Target, head decoration protein: MRQSSTQIIDSQVNILKYNQYFLPVNLKVAKTAATLNSNGVLQAGTIVDSTGKAVNDGTAFGIVYEDVDFNNSTGTENAAVLIFGFIDASKLPVAPSDTAKAALNMIKFL

Starting antibody Fv (each chain numbered sequentially, with H: for heavy, L: for light and no prefix for target residues): VH: QVQLVQSGAEVKKPGASVKVSCKASGYTFTSYLYHWVRQAPGQGLEWMGRILPKYNFQKYAPRLQDRVTMTRDTSTSTVYMELSSLRSEDTAVYYCARDEGEFFKFEGGMAYWGQGTTVTVSS VL: DVVMTQSPLSLPVTLGQPASISCKSSQSIDPEYLPLSLNWFQQRPGQSPRRLIYKASNRASGVPDRFSGSGSGTDFTLKISRVEAEDVGVYYCMQDYASPITFGQGTRLEIK

In silico complex, binder last:
């Protein structure tokens, strides 16, 4: 998967305030580590640690940029995880804590 | 002094691919955004996409995203643009350009430009 | 896409006289938390583009002070206070606020 995709998928929540200024990294996420919603999806806007586990504390590594579907997973999936960007905090499924915001030091919450 | 030196002119047939190189001078090559911009004969400038070599992160113009691939080789301080399924309308001069400062500094885009590479697509 | 519209598209000017080029964006490119992302480039005949102005009004290093930029929101202007023979070429505005990055159509400056 190219990390440079800029197209908005109609079914996905766009968490970016500025779509020109962001940086995702590719994180391999084990199904057993991921925090999946009822649809089997690691949801865009989830704050994660370096393993892809949902967190809201000082272990925060980044924010999931696009939904990751684990329903047909063989054990791991690649996740685009933002490490830099301007985030519309109202679009996140869980409001970021102050300690998570401090750990995400290249992300500005707006 | 920042220098961007591009590979030489290419002549290609429709349906082929072309890969253009852009070699950067500098120790800190990986921390800058590199853009590719093309200019068809007698036309204006069209942004094709950009790459950040440090993270191997690309962003492509939507119009070209199915045909363009940007890569880098950090050992040679070189970025590449490959355009596949060439058509006659892809005949253009292809430029690489680097931002003024390291990424995240917001010092204005495309401060330094390569000399350009002419790609001609003809049957 | 943000459309950048330049006027005029052709600008014949007498040596020593001022020149003014307009660039209008289809939406505001004046971001709340980022510097204004409007740039001006000069392309002399047979050469690569050269950046003249960044952040709408800042002259790039090595650009003569007869070049100046202004504007905000959707309306931007490049001015040359006294046109010289070396100023012949095509001038482009560019926004890098929104993806994709887009350029104006270009304004061809020529000496009468």
């Amino acid at each position: 998967m190219r990390q440079s995709s800029t197209q908005i998928i109609d079914s996905q929540v766009n968490i970016l305030k500025y779509n020109q200024y962001f940086l995702p990294v590719n994180l391999k996420v084990a199904k057993t580590a991921a925090t999946l919603n009822s649809n089997g999806v690691l949801q865009a806007g989830t704050i994660v640690d370096s393993t892809g586990k949902a967190v809201n504390d000082g272990t925060a590594f980044g924010i999931v940029y696009e939904d990751v579907d684990f329903n047909n997973s063989t054990g791991t999936e690649n996740a685009a995880v933002l490490i830099f960007g301007f985030i519309d905090a109202s679009k996140l499924p869980v409001a970021p804590s102050d300690t998570a915001k401090a750990a995400l030091n290249m992300i500005k919450f707006l | 002094q920042v220098q961007l030196v591009q590979s030489g002119a290419e002549v290609k047939k429709p349906g082929a691919s072309v890969k253009v190189s852009c070699k950067a001078s500098g120790y800190t090559f990986t921390s800058y955004l590199y853009h590719w911009v093309r200019q068809a004969p007698g036309q204006g400038l069209e942004w094709m996409g950009r790459i950040l070599p440090k993270y191997n992160f690309q962003k492509y113009a939507p119009r070209l995203q199915d045909r363009v691939t940007m890569t880098r080789d950090t050992s040679t301080s070189t970025v590449y643009m490959e355009l596949s399924s060439l058509r006659s309308e892809d005949t253009a001069v292809y430029y690489c350009a680097r931002d003024e400062g390291e990424f995240f500094k917001f010092e204005g885009g495309m401060a330094y430009w390569g000399q350009g590479t002419t790609v001609t697509v003809s049957s | 896409d943000v459309v950048m519209t330049q006027s005029p598209l052709s600008l014949p000017v007498t040596l020593g006289q001022p020149a003014s080029i307009s660039c209008k964006s289809s939406q505001s490119i004046d971001p709340e938390y980022l510097p204004l992302s409007l740039n001006w480039f000069q392309q002399r005949p047979g050469q690569s583009p050269r950046r003249l102005i960044y952040k709408a009004s800042n002259r790039a290093s090595g650009v003569p002070d007869r070049f100046s930029g202004s504007g905000s929101g959707t309306d931007f202007t490049l001015k040359i206070s006294r046109v010289e023979a070396e100023d012949v070429g095509v001038y482009y505005c560019m926004q890098d606020y929104a993806s994709p990055i887009t350029f104006g159509q270009g304004t061809r400056l020529e000496i009468k």

All structures and binding effects here are computed predictions, not experimental measurements.

Problem: Briefly, what do H:L52W, H:Y55K and L:A98G do to the predicted binding of the starting template?

Solution: They impair it. In the template, H:Y55 rests on L23, H:L52 grazes the same leucine, and L:A98 just reaches N19 and Q20. The candidate has no reliable pose, so its contacts are unknown. A charge beside nonpolar L23 or crowding by tryptophan could be responsible. The template stays.

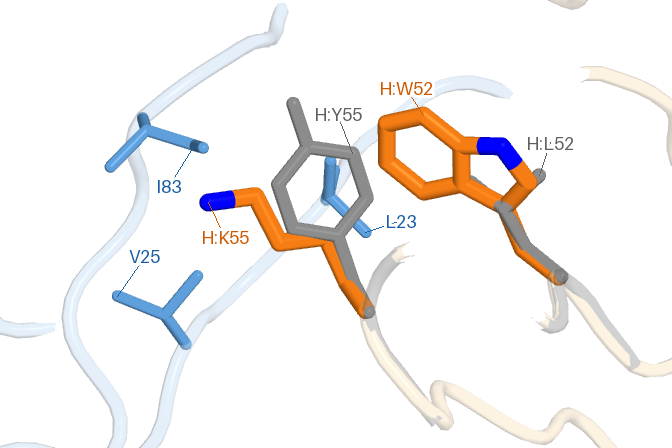
H:Y55K and H:L52W are overlaid on the template pose near L23, V25 and I83, with old side chains gray, new ones orange and target residues blue. Dashes in these pictures mark polar contacts in a single prediction; the text follows the consensus of the predictions, so the two can differ.

Problem: What is the effect of H:Y55K and L:D96N on affinity for the target?

Solution: Predicted affinity decreases, and neither change is kept. The candidate cannot be placed with confidence. L:D96 hydrogen-bonds to Y21 through its backbone, which asparagine could also do, so suspicion falls more on replacing the H:Y55 ring against L23 with a charged lysine.

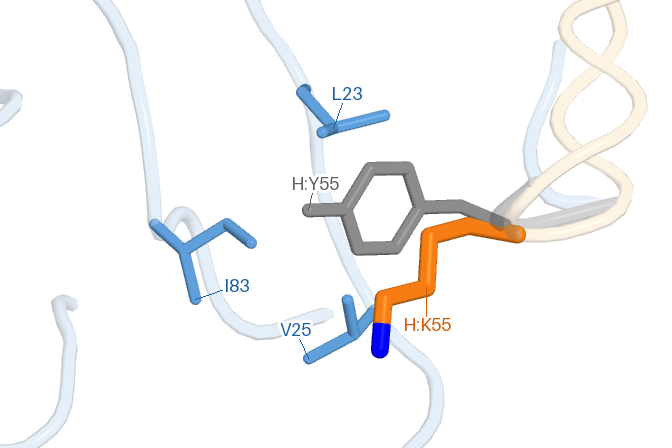
H:Y55K is overlaid on the template pose beside L23, V25 and I83.

Problem: How would H:F104G and L:S99N change the interaction with the target?

Solution: They are expected to weaken it, so the template stands. H:F104 lies against L23 and F84, while L:S99 touches Q20 and bonds to N19 through its own backbone. No dependable pose emerges for the candidate. Glycine removes the entire aromatic side chain and may also loosen the heavy CDR3 loop, though L:S99N could share the blame.

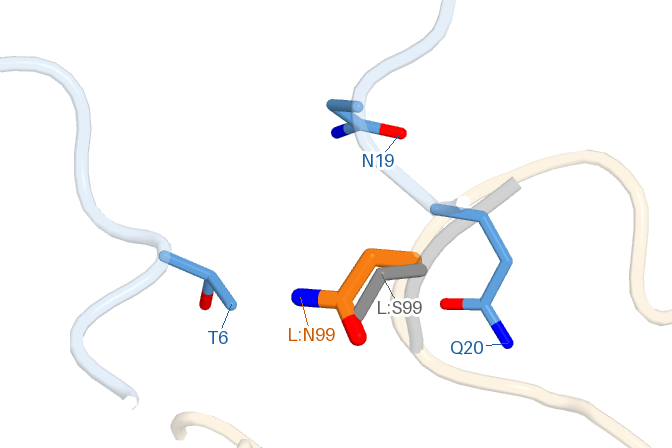
L:S99N is overlaid on the template pose near T6, N19 and Q20.

Problem: Which binds more strongly, the template or a candidate with H:R50K and H:F103Y?

Solution: The candidate appears stronger in the model and becomes the template. H:F103 leaned on L23, whereas tyrosine lies against F22 and F84 and hydrogen-bonds to the F22 backbone. H:K50 keeps arginine's bond to the Q20 backbone and trades packing on Q20 for a further hydrogen bond to it. Tyrosine plausibly suits a site with an accessible backbone among aromatic rings, but either change could supply the gain.

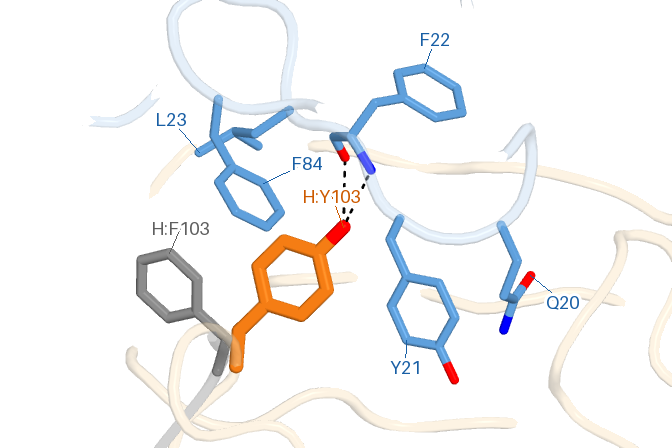
H:F103Y is shown with Q20, Y21, F22, L23 and F84.

Problem: In short, what do H:Y103L, L:L34I and L:Y97Q mean for binding?

Solution: They impair predicted binding and are dropped. H:L103 touches L23 and F84 but has no hydroxyl to bond with the F22 backbone. L:I34 keeps Y18 and F86 but loses Y21, while L:Q97 still meets Y18. Elsewhere, L:D96 gains a bond to Y21, but H:K50 loses its added bond to Q20, and L:P31 and L:E32 let go of Y18. The cost seems spread over both chains.

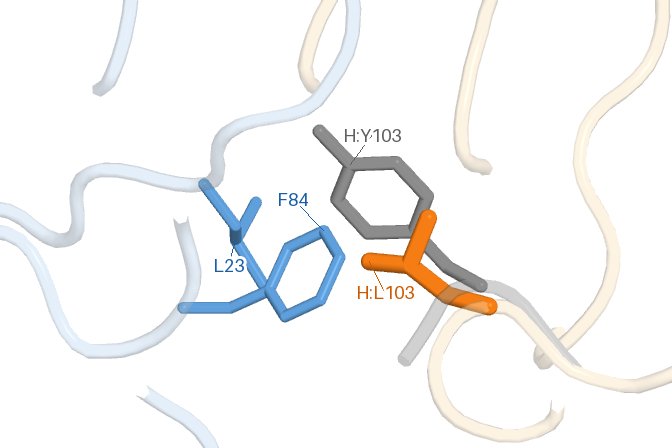
H:Y103L appears beside L23 and F84, with the template overlaid on the candidate's pose.

Problem: How does affinity respond to H:Y55L and L:I101H?

Solution: Computed affinity falls sharply, and the template is retained. H:Y55 normally covers L23, and L:I101 sits against Q20. Leucine offers less surface than tyrosine, and a polar histidine ring may fit poorly in isoleucine's space. Without a trustworthy pose for the candidate, both ideas remain conjecture.

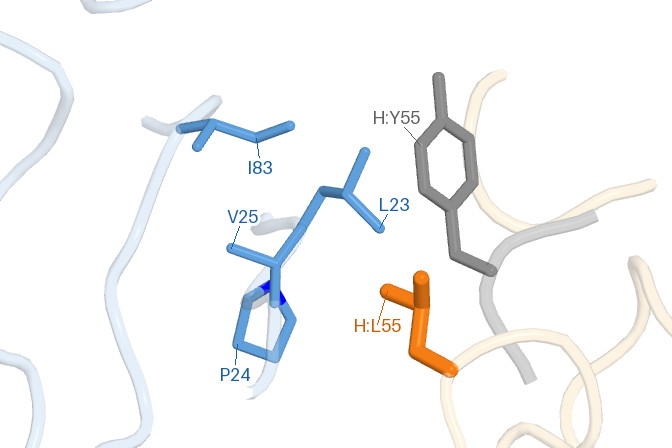
H:Y55L is shown with L23, P24, V25 and I83.

Problem: What would H:Y103D, H:F104L and L:Y97F do to the interaction?

Solution: They are predicted to weaken it greatly, and none is kept. In the template, H:Y103 and H:F104 together cover F22, L23, F84 and M106, while L:Y97 meets Y18. The candidate's placement is uncertain. Removing both heavy-chain rings and bringing a carboxylate to this greasy patch probably costs more than deleting the light-chain hydroxyl.

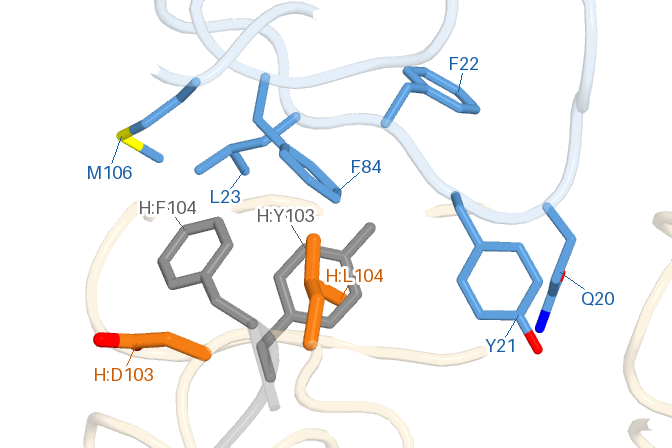
H:F104L and H:Y103D are overlaid on the template pose near F22, L23, F84 and M106.

Problem: How does a candidate with H:F57D and L:Y97L rank against the template?

Solution: The template is predicted to bind far more strongly and remains in place. Its H:F57 spans F22, L23 and P24, and its L:Y97 rests on Y18. The new contacts cannot be read reliably, but a short, charged aspartate is costly to bury and seems a poor match for that nonpolar stretch.

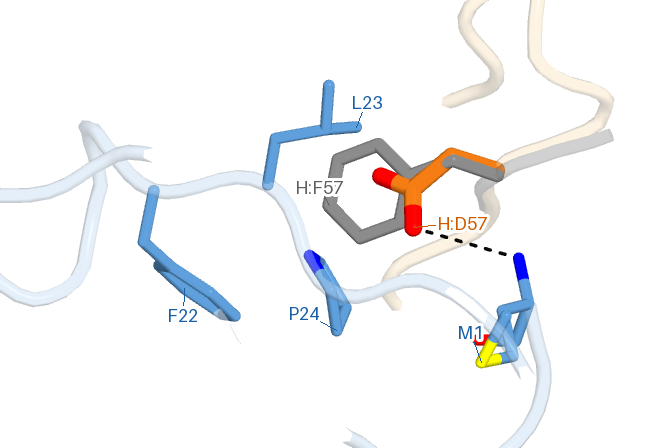
H:F57D is shown with M1, F22, L23 and P24.

Problem: Briefly, how do H:K59L and L:P31D affect binding?

Solution: They improve predicted binding, and both enter the template. H:L59 keeps lysine's contact with F22 and adds Q20. L:D31 stays against Y18 and adds a hydrogen bond that proline's side chain cannot make. H:Y103 also reaches Y21, although the backbones of L:E32 and L:Y33 lose their bonds to Y18 and L:L34 leaves F86. The new packing and polar contact apparently outweigh these losses, with each change's share unknown.

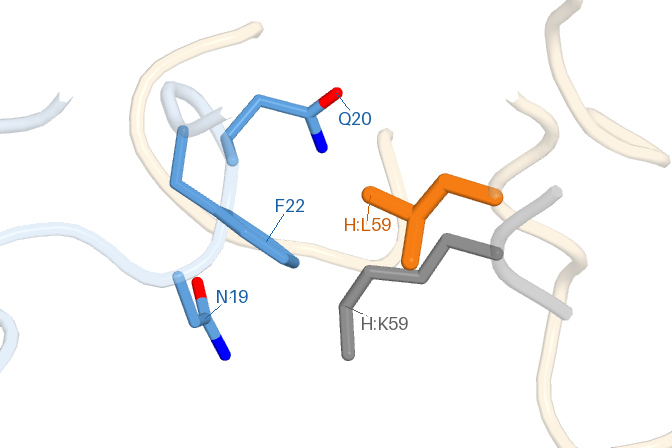
H:K59L is shown with N19, Q20 and F22.

Problem: What effect do H:F57H, H:L59K and H:F106L have on affinity?

Solution: Modelled affinity decreases, so the template holds. H:H57 keeps L23 and P24 but loses F22. H:K59 exchanges packing on Q20 and F22 for a bond to the N19 backbone. H:L106 retains Y21 and F86 without reaching F84, and H:Y103 stops packing against Y21 and F22. Uncovering F22 from several sides is a plausible cause.

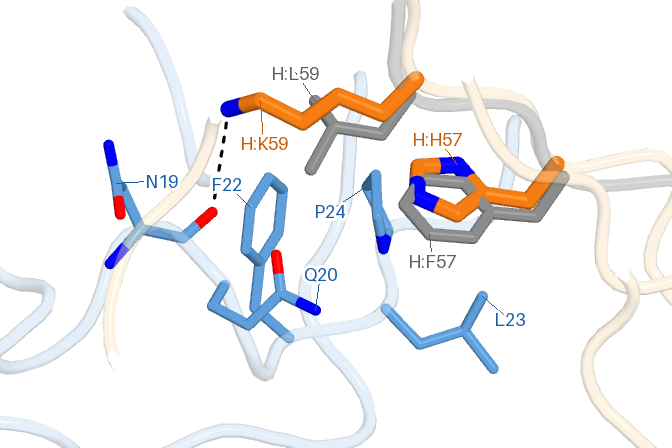
H:F57H and H:L59K are shown with N19, Q20, F22, L23 and P24.

Problem: How would H:F106A, L:L34Y and L:Y97L alter the interaction?

Solution: They would weaken it markedly, the model predicts, and are set aside. H:F106 reached Y21, F84 and F86, but alanine makes no lasting contact. L:Y34 adds F86 to Y18 and Y21, and L:L97 still touches Y18. Meanwhile H:L59 loses Q20, H:Y103 loses Y21 and L:Y33 loses Y18. The larger L:Y34 seems unable to make up for the space left among the target's rings.

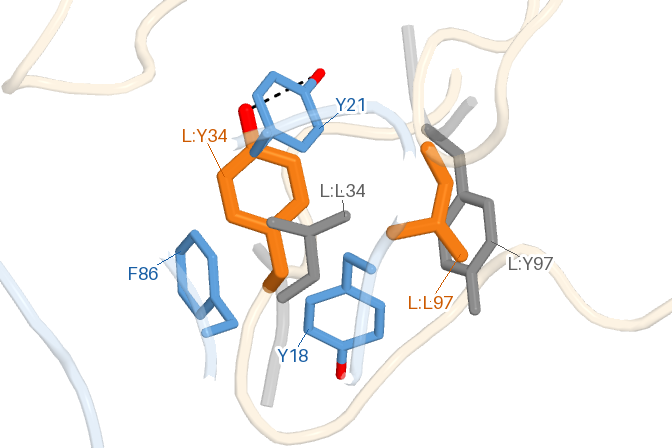
L:L34Y and L:Y97L are shown with Y18, Y21 and F86.

Problem: Which holds the target more tightly, the template or a candidate with H:K50R, H:F106L and L:S37M?

Solution: The candidate is predicted to be stronger, and all its changes carry forward. L:S37 had no persistent contact in the template, whereas methionine reaches Y21. H:R50 keeps the bond to the Q20 backbone but gives up lysine's additional one. H:L106 holds Y21 and F86 while losing F84. Since the heavy-chain changes shed contacts, methionine's long, flexible side chain is the likeliest source of the gain, though it is not tested alone.

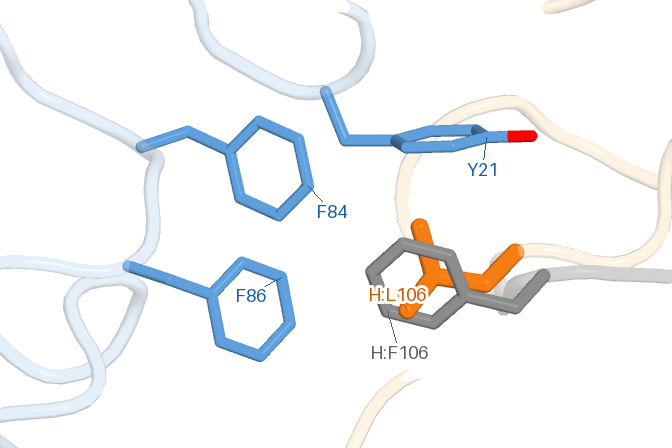
H:F106L is shown with Y21, F84 and F86.

Problem: In brief, what do H:Y55L and L:Y97H do to binding?

Solution: They severely impair predicted binding, leaving the template unchanged. H:Y55 now covers both L23 and V25, while leucine reaches only L23. L:H97 touches Y18 as tyrosine did. Smaller side chains may cover these sites less well, but the modest shift in contacts does not explain so large a drop.

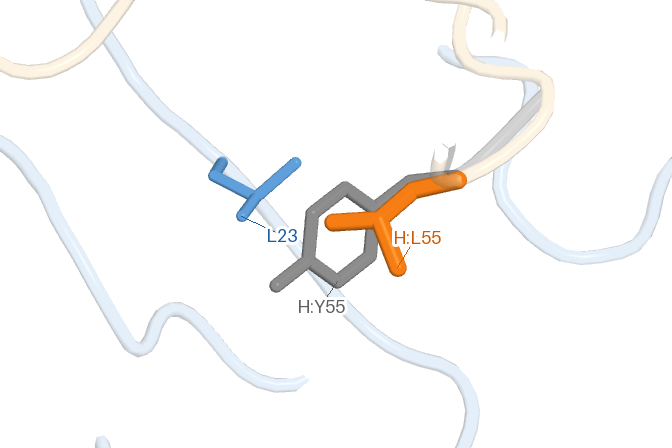
H:Y55L appears beside L23, with the template overlaid on the candidate's pose.

Problem: What happens to affinity with H:F57H and L:Y97S?

Solution: Predicted affinity decreases steeply, and the template stays. Histidine keeps F22 and L23 this time but loses P24, and H:Y103 no longer packs against F22. L:S97 only brushes Y18, Q20 and Y21, where tyrosine rested against Y18. L:L34 regains F86 and L:D96 bonds to Q20, apparently too little to offset the lost aromatic packing.

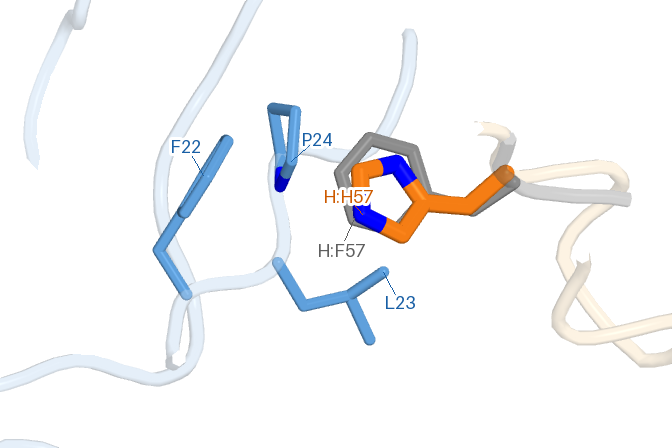
H:F57H is shown with F22, L23 and P24.

Problem: How would the interaction change with H:R50S, L:D31F and L:S99N?

Solution: It is expected to become much weaker, so none is adopted. H:S50 loses the bond to the Q20 backbone, presumably being too short. L:F31 touches Y18 but cannot reproduce aspartate's hydrogen bond. L:N99 bonds through its backbone to Q20 as well as N19, yet no longer packs against them. L:L34 gains F86 while H:Y103 loses Y21. The missing side-chain hydrogen bonds may account for much of the decline.

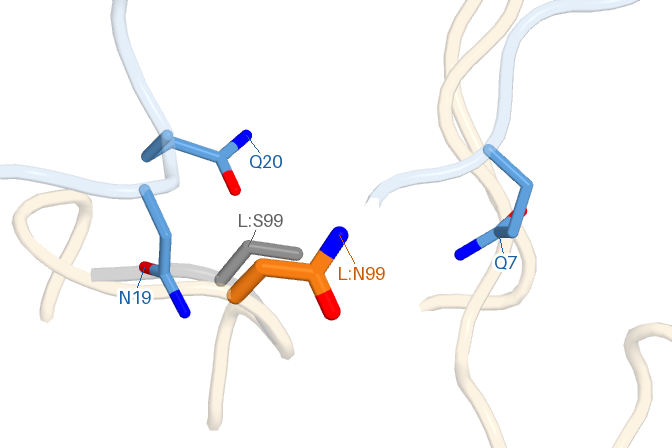
L:S99N appears near Q7, N19 and Q20, with the template overlaid on the candidate's pose.

Problem: Between the template and a candidate with L:M37A and L:D96L, which binds more strongly?

Solution: The template does, by prediction, and it is kept. Alanine scarcely reaches Y21, where methionine lay against it, and H:Y103 loses Y21 too. L:L96 preserves the bond to Y21 made by aspartate's backbone. Thinner packing around Y21 is a reasonable explanation, although removing the charge of L:D96 may also matter.

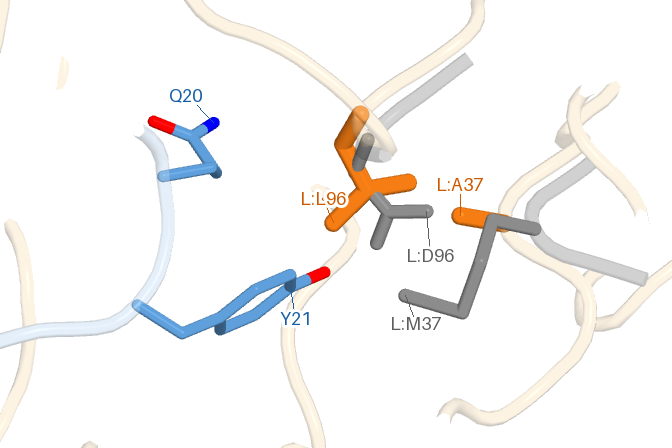
L:D96L and L:M37A are shown with Q20 and Y21.

The best design in the series differs from the start by H:K59L, H:F103Y, H:F106L, L:P31D and L:S37M, with H:R50 back as it began. Its predicted binding is far better than the start's, and its interface is modelled with confidence.

Final sequences: VH: QVQLVQSGAEVKKPGASVKVSCKASGYTFTSYLYHWVRQAPGQGLEWMGRILPKYNFQLYAPRLQDRVTMTRDTSTSTVYMELSSLRSEDTAVYYCARDEGEYFKLEGGMAYWGQGTTVTVSS VL: DVVMTQSPLSLPVTLGQPASISCKSSQSIDDEYLPLMLNWFQQRPGQSPRRLIYKASNRASGVPDRFSGSGSGTDFTLKISRVEAEDVGVYYCMQDYASPITFGQGTRLEIK

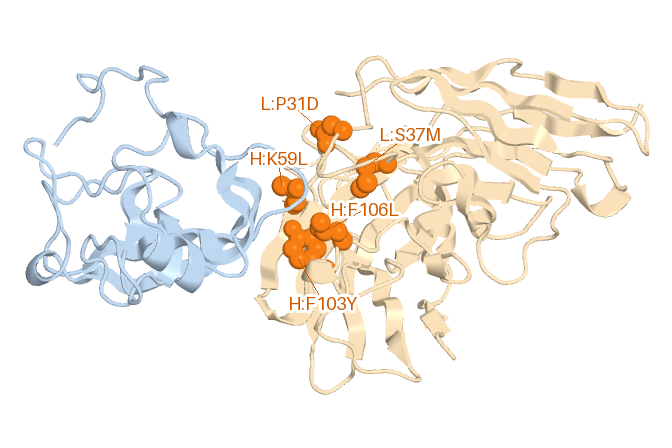
The whole final complex shows the target in pale blue, the binder in pale orange and side chains that differ from the start as orange spheres.

The predictions favor a binder that covers the target from Y18 to V25, along with F84 and F86. On the heavy chain, they prefer large aromatic side chains: H:Y55 on L23 and V25, H:F57 across F22 to P24, and H:F104 on L23, F84 and M106. H:Y103 combines a ring with a hydroxyl suited to bonding the target backbone. H:106 appears to need hydrophobic bulk against Y21 and F86, from leucine or phenylalanine.

On the light chain, the favored design surrounds Y18 with L:Y33, L:L34 and L:Y97, and reaches Y21 with L:L34 and L:M37. Hydrogen bonds complete the fit: L:D31 to Y18, a long basic side chain at H:50 to the Q20 backbone, and the backbones of L:D96 and L:S99 to Y21 and N19 respectively.

The predictions disfavor charges at H:55, H:57 or H:103, very small residues at H:50, H:104 or H:106, and replacing L:Y97. Because every candidate combines changes, each single-position preference remains an inference.